Mutating a minibinder against a Haladaptatus universal stress protein

The target is a universal stress protein from an unclassified Haladaptatus, or possibly one domain of it.

Target sequence: MYDDVLIPTDGTDAVEAAIEHGFGLARTYDATVHALYVVDETESGAEIVDTGAGSDTRTRYESDGRDALDALVEEGDRRDVPVSTTLVEGTPHKLIAEYAAEYDVDVIVMGTHGRSGLSRFLSGSVTERVIRTTDVPVFAVQR

Starting binder sequence: MISIRFTKDDDGYFRLSVRLPVDGDVWHINIPFPKKTNEEEAIREARHLLRAVADNYGLPSLEDVEFRLDGDDLEVVARN

Folding the sequences together gives this model.
């Protein structure tokens, strides 16, 4: 029923519920998890160009993204779920929708916000934009 | 307490929606079925999805339920 499950991550604990439910779904249906980290181009690109120390700043963003993706690989290892990782730079909601279409993803798993009403990753506006931008179904988890 | 809804959206997707009170929080879990899923397939798979949800929260099985229509929505009623 589900063969490919997309879980976007920004490395914060706000995505923990999406990770838990996404891996639970993938384990149930023997699916592959696609872990995607998006570096917002306006934050990283502008800072890299303007400061002249952009190599160090970009390396730091890429390292944070690698660490976030490695956490999902570790979760996959724990649950016997295969994980494919991708780190890209650009506009989050656009790249999530583009990835889902390019790889024929069956579902995108996203949290909207936590109990405090705050989300550091894929804020409610990003989630709403993904829903409006793609025909791929969105599995939403919120508290 | 626990609320489970099985619906078909205006876009034609079947959805399983669970309102789940756990440890003083209320989780809202909205699971879409793939676009090509027909009603018979969705009803059959809903039990598997409910089991996966229950397992995430360490709850007893949620899969032993009946599906009933209430207007345009399919309500879920737990078996005794």
């Amino acid at each position: 029923m589900y063969d490919d499950v997309l879980i976007p991550t920004d490395g914060t604990d706000a995505v923990e519920a999406a990770i838990e439910h996404g891996f639970g779904l993938a384990r149930t249906y023997d699916a592959t998890v696609h872990a995607l980290y998006v570096v917002d181009e306006t934050e990283s690109g502008a800072e890299i160009v303007d400061t002249g120390a952009g190599s160090d700043t970009r390396t730091r963003y890429e390292s944070d993204g690698r660490d976030a993706l490695d956490a999902l690989v570790e979760e996959g290892d724990r649950r016997d779920v295969p994980v494919s990782t991708t780190l890209v730079e650009g506009t989050p909601h656009k790249l999530i929708a583009e990835y889902a279409a390019e790889y024929d993803v069956d579902v995108i798993v996203m949290g909207t916000h936590g109990r405090s009403g705050l989300s550091r990753f894929l804020s409610g506006s990003v989630t709403e934009r993904v829903i409006r931008t793609t025909d791929v179904p969105v599995f939403a988890v919120q508290r | 307490m626990i609320s489970i809804r099985f619906t078909k959206d205006d876009d034609g997707y079947f959805r399983l929606s669970v309102r789940l009170p756990v440890d003083g929080d209320v989780w809202h879990i909205n699971i879409p079925f793939p676009k090509k899923t027909n009603e018979e397939e969705a009803i059959r798979e809903a039990r598997h999805l409910l089991r996966a949800v229950a397992d995430n929260y360490g709850l007893p099985s949620l899969e032993d339920v009946e599906f009933r229509l209430d207007g345009d929505d399919l309500e879920v009623v737990a078996r005794n």

Every structure and binding outcome described here is a computed prediction, not a measurement.

Design 1. What does p.Asn30Asp + p.Asp55Asn do to the starting binder? Result: The modelled interface deteriorates sharply. Asn30, in the binder's third strand, pairs backbone to backbone with target Ala140, while Asp55, in its helix, has no regular partner. The mutant cannot be placed reliably on the target, so its contacts are unknown and neither mutation can be singled out.

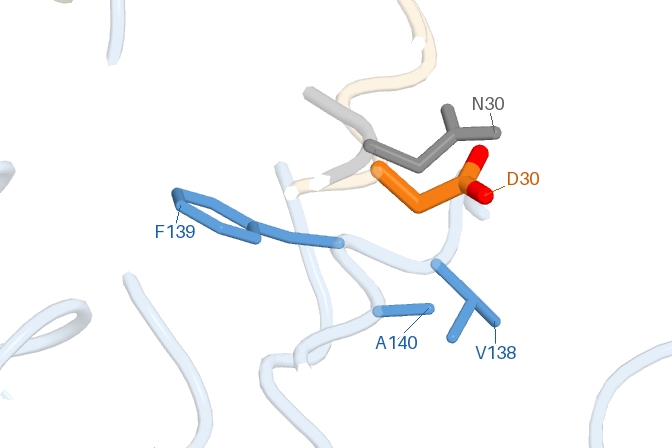
p.Asn30Asp laid onto the parent's pose beside target Val138, Phe139 and Ala140, with the old side chain gray, the new one orange and target residues blue. Throughout, dashed lines are the polar contacts of just the one model drawn; the description keeps to bonds found in a majority of the models.

Design 2. How does the binder respond to p.Glu41Arg + p.Glu45Gln in its helix? Result: There is a large deterioration in the modelled interface. Both glutamates lie against target Met1, and Glu45 also hydrogen-bonds to target Tyr29. Removing their negative charges and adding a positive one may upset this patch, but no dependable bound structure emerges to show how.

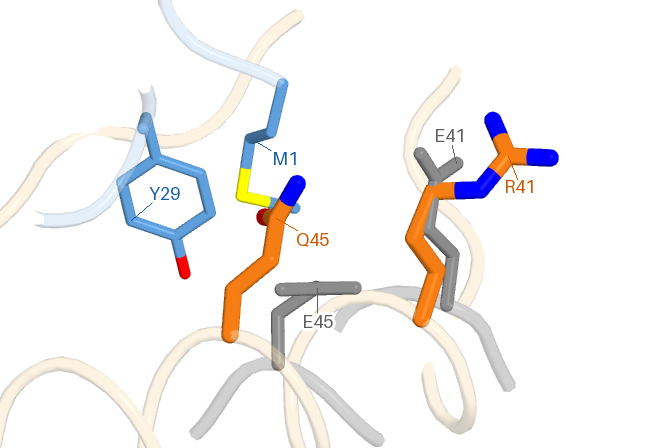
p.Glu41Arg + p.Glu45Gln laid onto the parent's pose, with target Met1 and Tyr29.

Design 3. What happens with p.Asn30Asp alone? Result: The modelled interface is essentially unchanged. Asp30 keeps the backbone hydrogen bond to target Ala140, which needs no particular side chain. This mutation alone therefore does not account for design 1. The starting binder remains the parent sequence.

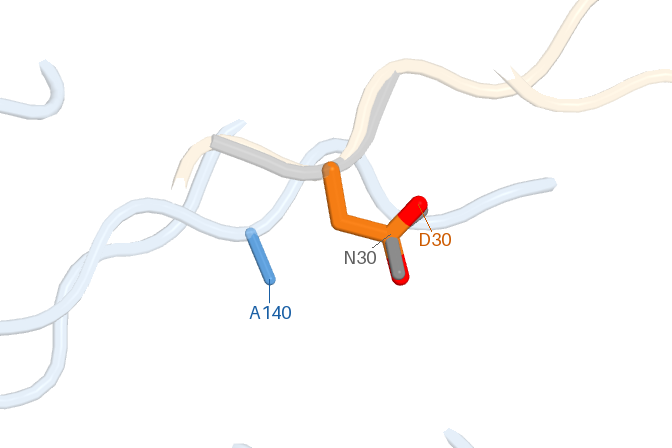
p.Asn30Asp beside target Ala140.

Design 4. What comes of p.Glu39Ala, early in the helix? Result: The modelled interface deteriorates greatly. Neither side chain has a lasting contact with the target, yet the binder settles differently. Binder Pro32 loses its links to target Tyr2 and Val107, and binder Asp25 no longer rests against target Arg143. New contacts, including binder Val53 with target Phe139, evidently do not compensate. The contacts do not reveal why position 39 has this effect.

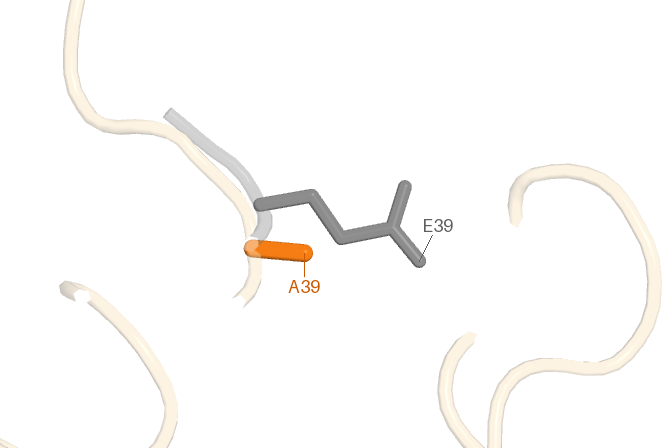
p.Glu39Ala with the old binder laid onto the new pose and no target residue near enough to draw.

Design 5. What follows from p.Pro32Val + p.His48Leu, in the third strand and the helix? Result: The modelled interface improves. Pro32 lay among target Val107, Pro137, Val138 and Phe139, with a backbone hydrogen bond to Tyr2. Val32 instead meets target Ile131 and pairs with the backbone of Val138, plausibly because valine has the amide hydrogen that proline lacks. His48 only grazed target Thr28 and Tyr29, whereas nonpolar Leu48 nestles against target Tyr2 and Tyr29 and makes a backbone hydrogen bond to the latter. The binder repositions, its Phe33 and Pro34 leaving target Met1 and its Asp11 forming a salt bridge with target Arg132. The mutations cannot be credited separately, and both enter the parent sequence.

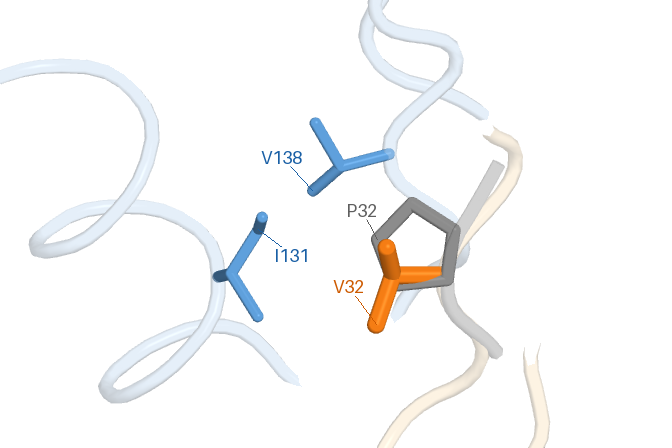
p.Pro32Val with target Ile131 and Val138, the old binder laid onto the new pose.

Design 6. How does this parent sequence take p.Ile31Trp + p.Leu48Met? Result: A steep deterioration of the modelled interface follows. Trp31, in the third strand, touches target Phe139 as isoleucine did, while Met48 keeps target Tyr29 but loses Tyr2. In the binder's helix, Val53 parts from target Phe139 and Asp55 loses a hydrogen bond to target Thr28. The bulky tryptophan may displace the helix, or methionine may fit less well than leucine.

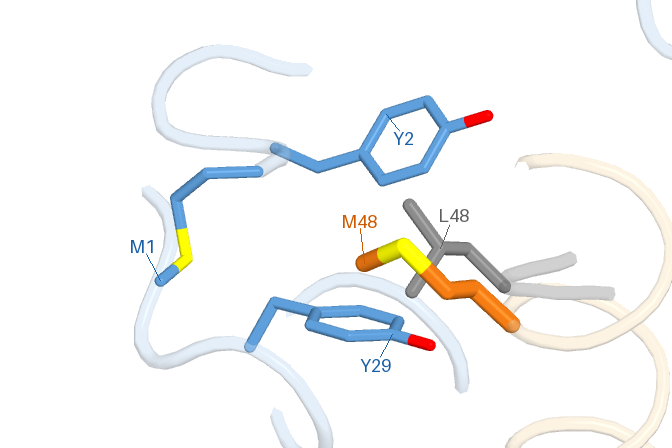
p.Leu48Met with target Met1, Tyr2 and Tyr29.

Design 7. What is the effect of p.Asn56Val, late in the helix? Result: The modelled interface deteriorates. Asn56 hydrogen-bonds to target Glu20, which valine's side chain cannot do, and Val56 sits against target Gly24 and Leu25 instead. Binder Leu48 also loses its packing with target Tyr2 and Tyr29, and binder Ile29 with target Phe139, although binder Arg15 gains a salt bridge to target Glu128. The site seems to prefer a polar group that reaches Glu20.

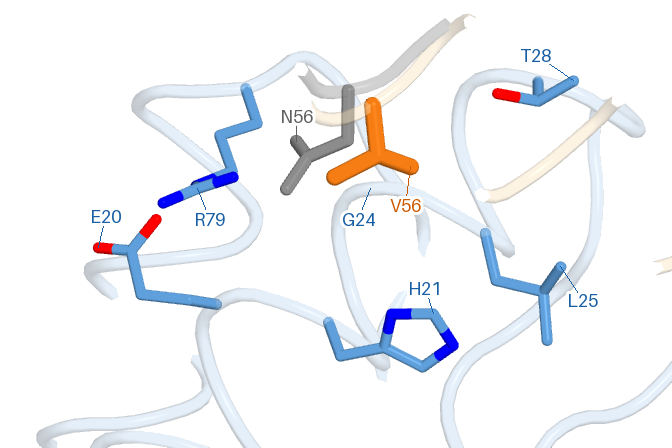
p.Asn56Val among target Glu20, His21, Gly24, Leu25, Thr28 and Arg79.

Design 8. What about the smaller side chains of p.Ile29Val + p.Asn56Ser? Result: Here the modelled interface deteriorates. Val29, in the third strand, keeps target Phe139 and Val141 and adds His21, but Ser56 only brushes target Glu20 and Gly24. Binder Trp27 and Val53 lose target Val141 and Phe139, respectively. Serine may be too short for the hydrogen bond to Glu20, which would agree with design 7, though Val29 could also contribute.

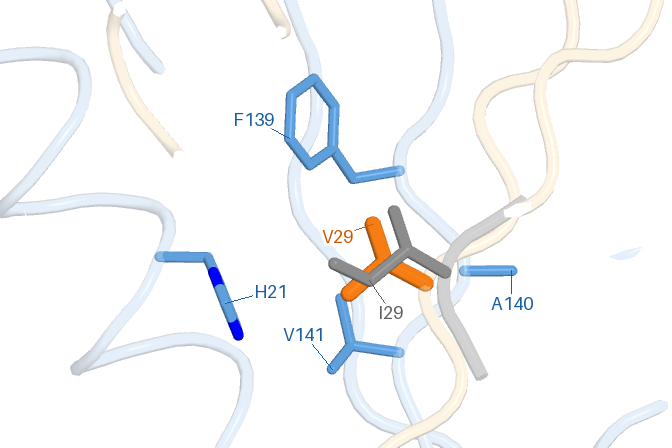
p.Ile29Val with target His21, Phe139, Ala140 and Val141.

Design 9. What does shortening a helix side chain with p.Glu45Asp do? Result: The modelled interface holds about steady. In this parent sequence Glu45 hydrogen-bonds to target Tyr2, which the shorter aspartate scarcely reaches. That bond apparently adds little when it comes from an acidic residue. Glu45 is retained.

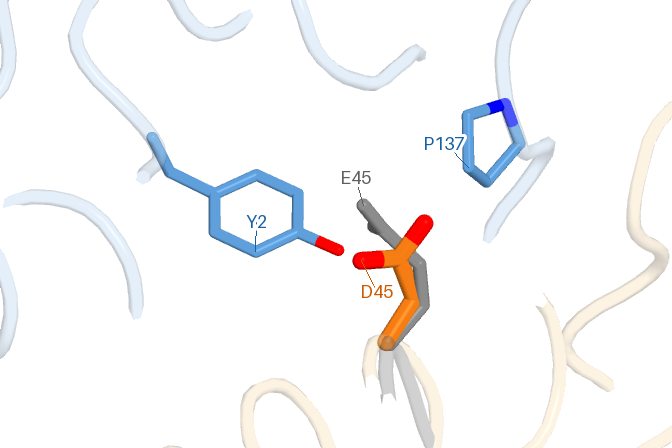
p.Glu45Asp near target Tyr2 and Pro137.

Design 10. How does p.Ile31His fare in the third strand? Result: The modelled interface deteriorates severely. His31 keeps target Phe139 and adds Pro137, but binder Trp27, Phe33 and Lys36 lose target Val141, Pro137 and Asp135, respectively. Gains elsewhere, such as binder Ala52 against target Tyr29, do not offset this. Taken with design 6, the outcome suggests that a branched aliphatic side chain fits beside Phe139 better than a ring does.

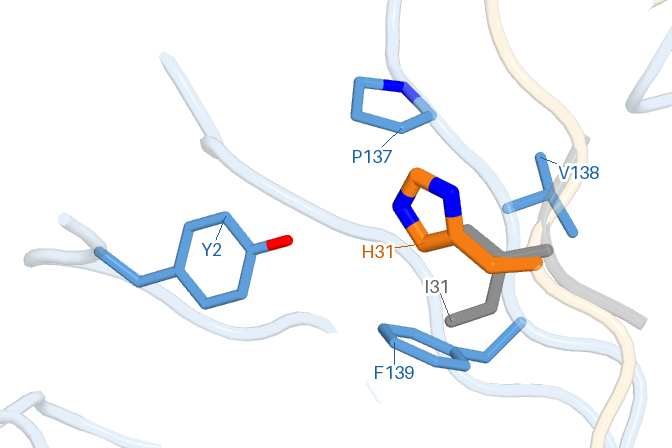
p.Ile31His with target Tyr2, Pro137, Val138 and Phe139.

Design 11. What does p.Glu45Gln do by itself? Result: It improves the modelled interface. The contacts do not explain why, since Gln45 gives up the hydrogen bond to target Tyr2 in this model and only skims target Pro137. Losing a negative charge near an acid-rich target may help, which would fit aspartate making no difference. The same mutation appeared in design 2, but alongside Arg41 and in another parent. Gln45 joins the parent sequence.

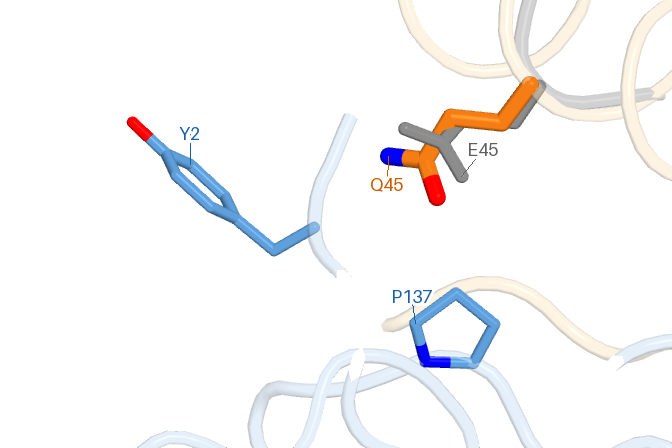
p.Glu45Gln near target Tyr2 and Pro137.

Design 12. What happens with p.Tyr57His at the end of the helix? Result: An improvement in the modelled interface follows. Like tyrosine, His57 both lies against target His21 and hydrogen-bonds to it, and binder Trp27 now also contacts target Glu20. The smaller ring may let this region fit more closely while preserving the polar link. His57 is carried forward.

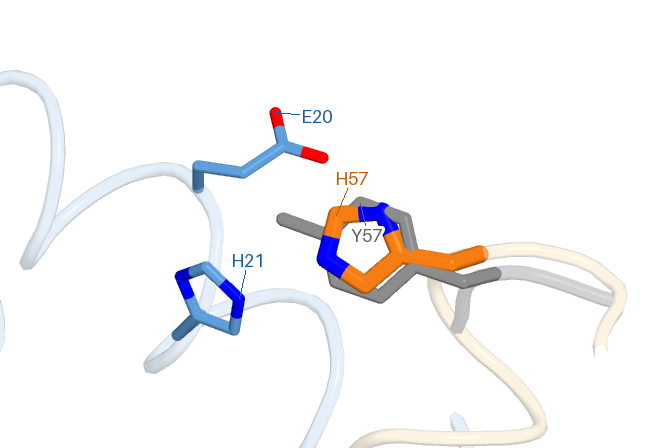
p.Tyr57His with target Glu20 and His21.

Design 13. How does the helix respond to p.Gln45His + p.Leu49Pro? Result: The modelled interface deteriorates heavily. In the current parent's model, Gln45 does hydrogen-bond to target Tyr2, whereas His45 has no consistent partner. Leu49 rests on target Tyr2 and Leu25, and Pro49 trades these for Phe139, which binder Ile29 and Val53 both lose. Proline interrupts a helix's backbone hydrogen bonds and is the likelier cause, but it is not tested alone.

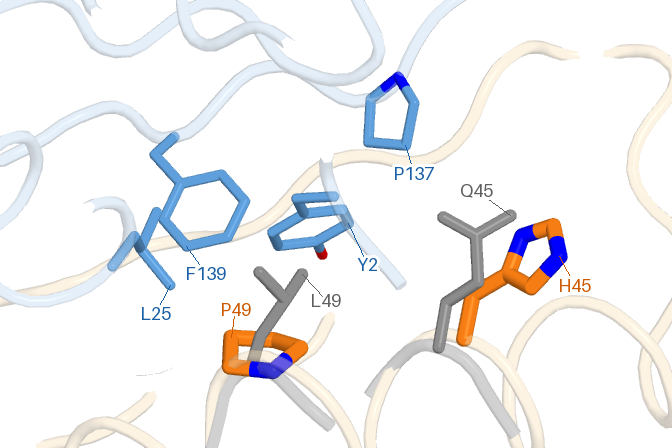
p.Gln45His + p.Leu49Pro with target Tyr2, Leu25, Pro137 and Phe139.

Design 14. What does p.Asp55Asn do without a second mutation? Result: The modelled interface stays much the same. Acid and amide both hydrogen-bond to target Thr28, so the charge seems unnecessary. The loss in design 1 may reflect the combination or its different parent. Asp55 stays.

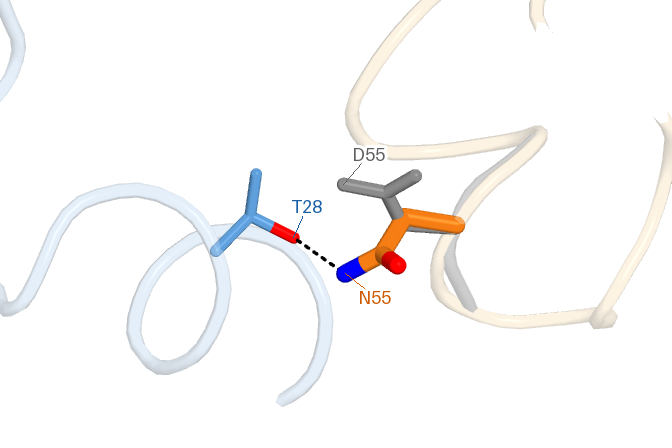
p.Asp55Asn beside target Thr28.

Design 15. What comes of p.Asp25Glu + p.Trp27Ile, early in the third strand? Result: Little changes in the overall quality of the modelled interface. Asp25 forms a salt bridge with target Arg143, which Glu25 hardly meets. Trp27 spreads over target Ala17, Glu20, His21 and Arg143, while Ile27 keeps only His21. This edge of the interface appears to matter less than its contacts suggest. Neither mutation is adopted.

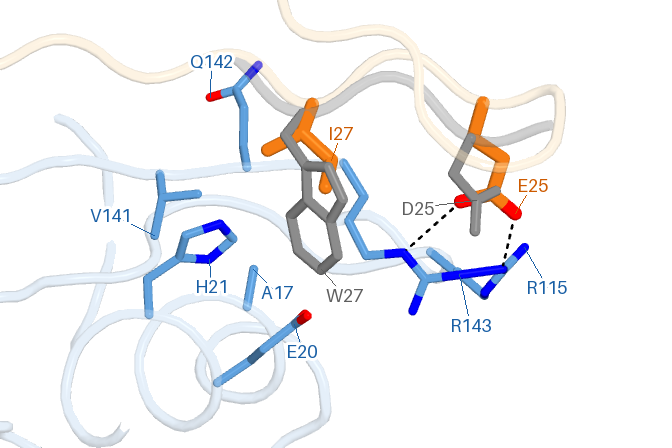
p.Asp25Glu + p.Trp27Ile with target Ala17, Glu20, His21, Val141, Gln142 and Arg143.

Design 16. How does p.Asn30Asp behave in the current parent sequence? Result: The modelled interface neither improves nor deteriorates appreciably. As in design 3, the backbone hydrogen bond to target Ala140 persists with either side chain. Asn30 remains.

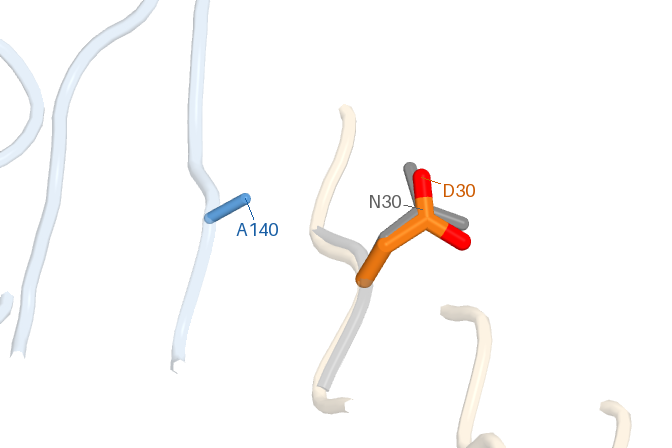
p.Asn30Asp next to target Ala140.

The best design overall is design 12, carrying p.Pro32Val + p.Glu45Gln + p.His48Leu + p.Tyr57His. Its modelled interface is confidently predicted and greatly improved over the starting binder's.

Final binder sequence: MISIRFTKDDDGYFRLSVRLPVDGDVWHINIVFPKKTNEEEAIRQARLLLRAVADNHGLPSLEDVEFRLDGDDLEVVARN

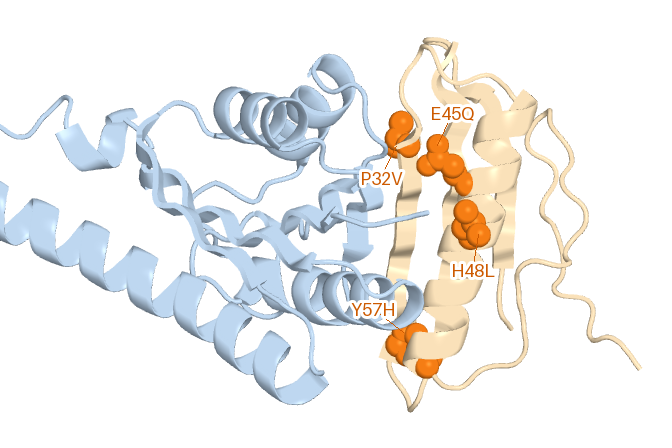
The whole final complex, with the target pale blue, the binder pale orange and side chains that differ from the start shown as orange spheres.

What does this target want from a binder? The predictions favor a strand that pairs with the target's own, with binder positions 28, 30 and 32 bonded to the backbones of target Gln142, Ala140 and Val138. Position 30 accepts asparagine or aspartate, and the favored design has valine rather than proline at 32. Branched nonpolar residues, binder Ile29, Ile31 and Val53, cover target Phe139, and Ile31 has the most direct support.

Along the binder's helix, the predictions favor leucines at 48 and 49 against target Tyr2, Leu25 and Tyr29, although neither was changed alone. They also favor neutral glutamine at 45, asparagine at 56 to reach target Glu20, and histidine at 57 against target His21. Position 55 can hydrogen-bond to target Thr28 as an acid or an amide, and positions 25 and 27 tolerate the pair of changes tried.

The predictions argue against histidine at 31, valine at 56 and, for unclear reasons, alanine at 39. Tryptophan at 31, arginine at 41, methionine at 48, proline at 49 and serine at 56 are also best avoided, on the weaker evidence of paired mutations.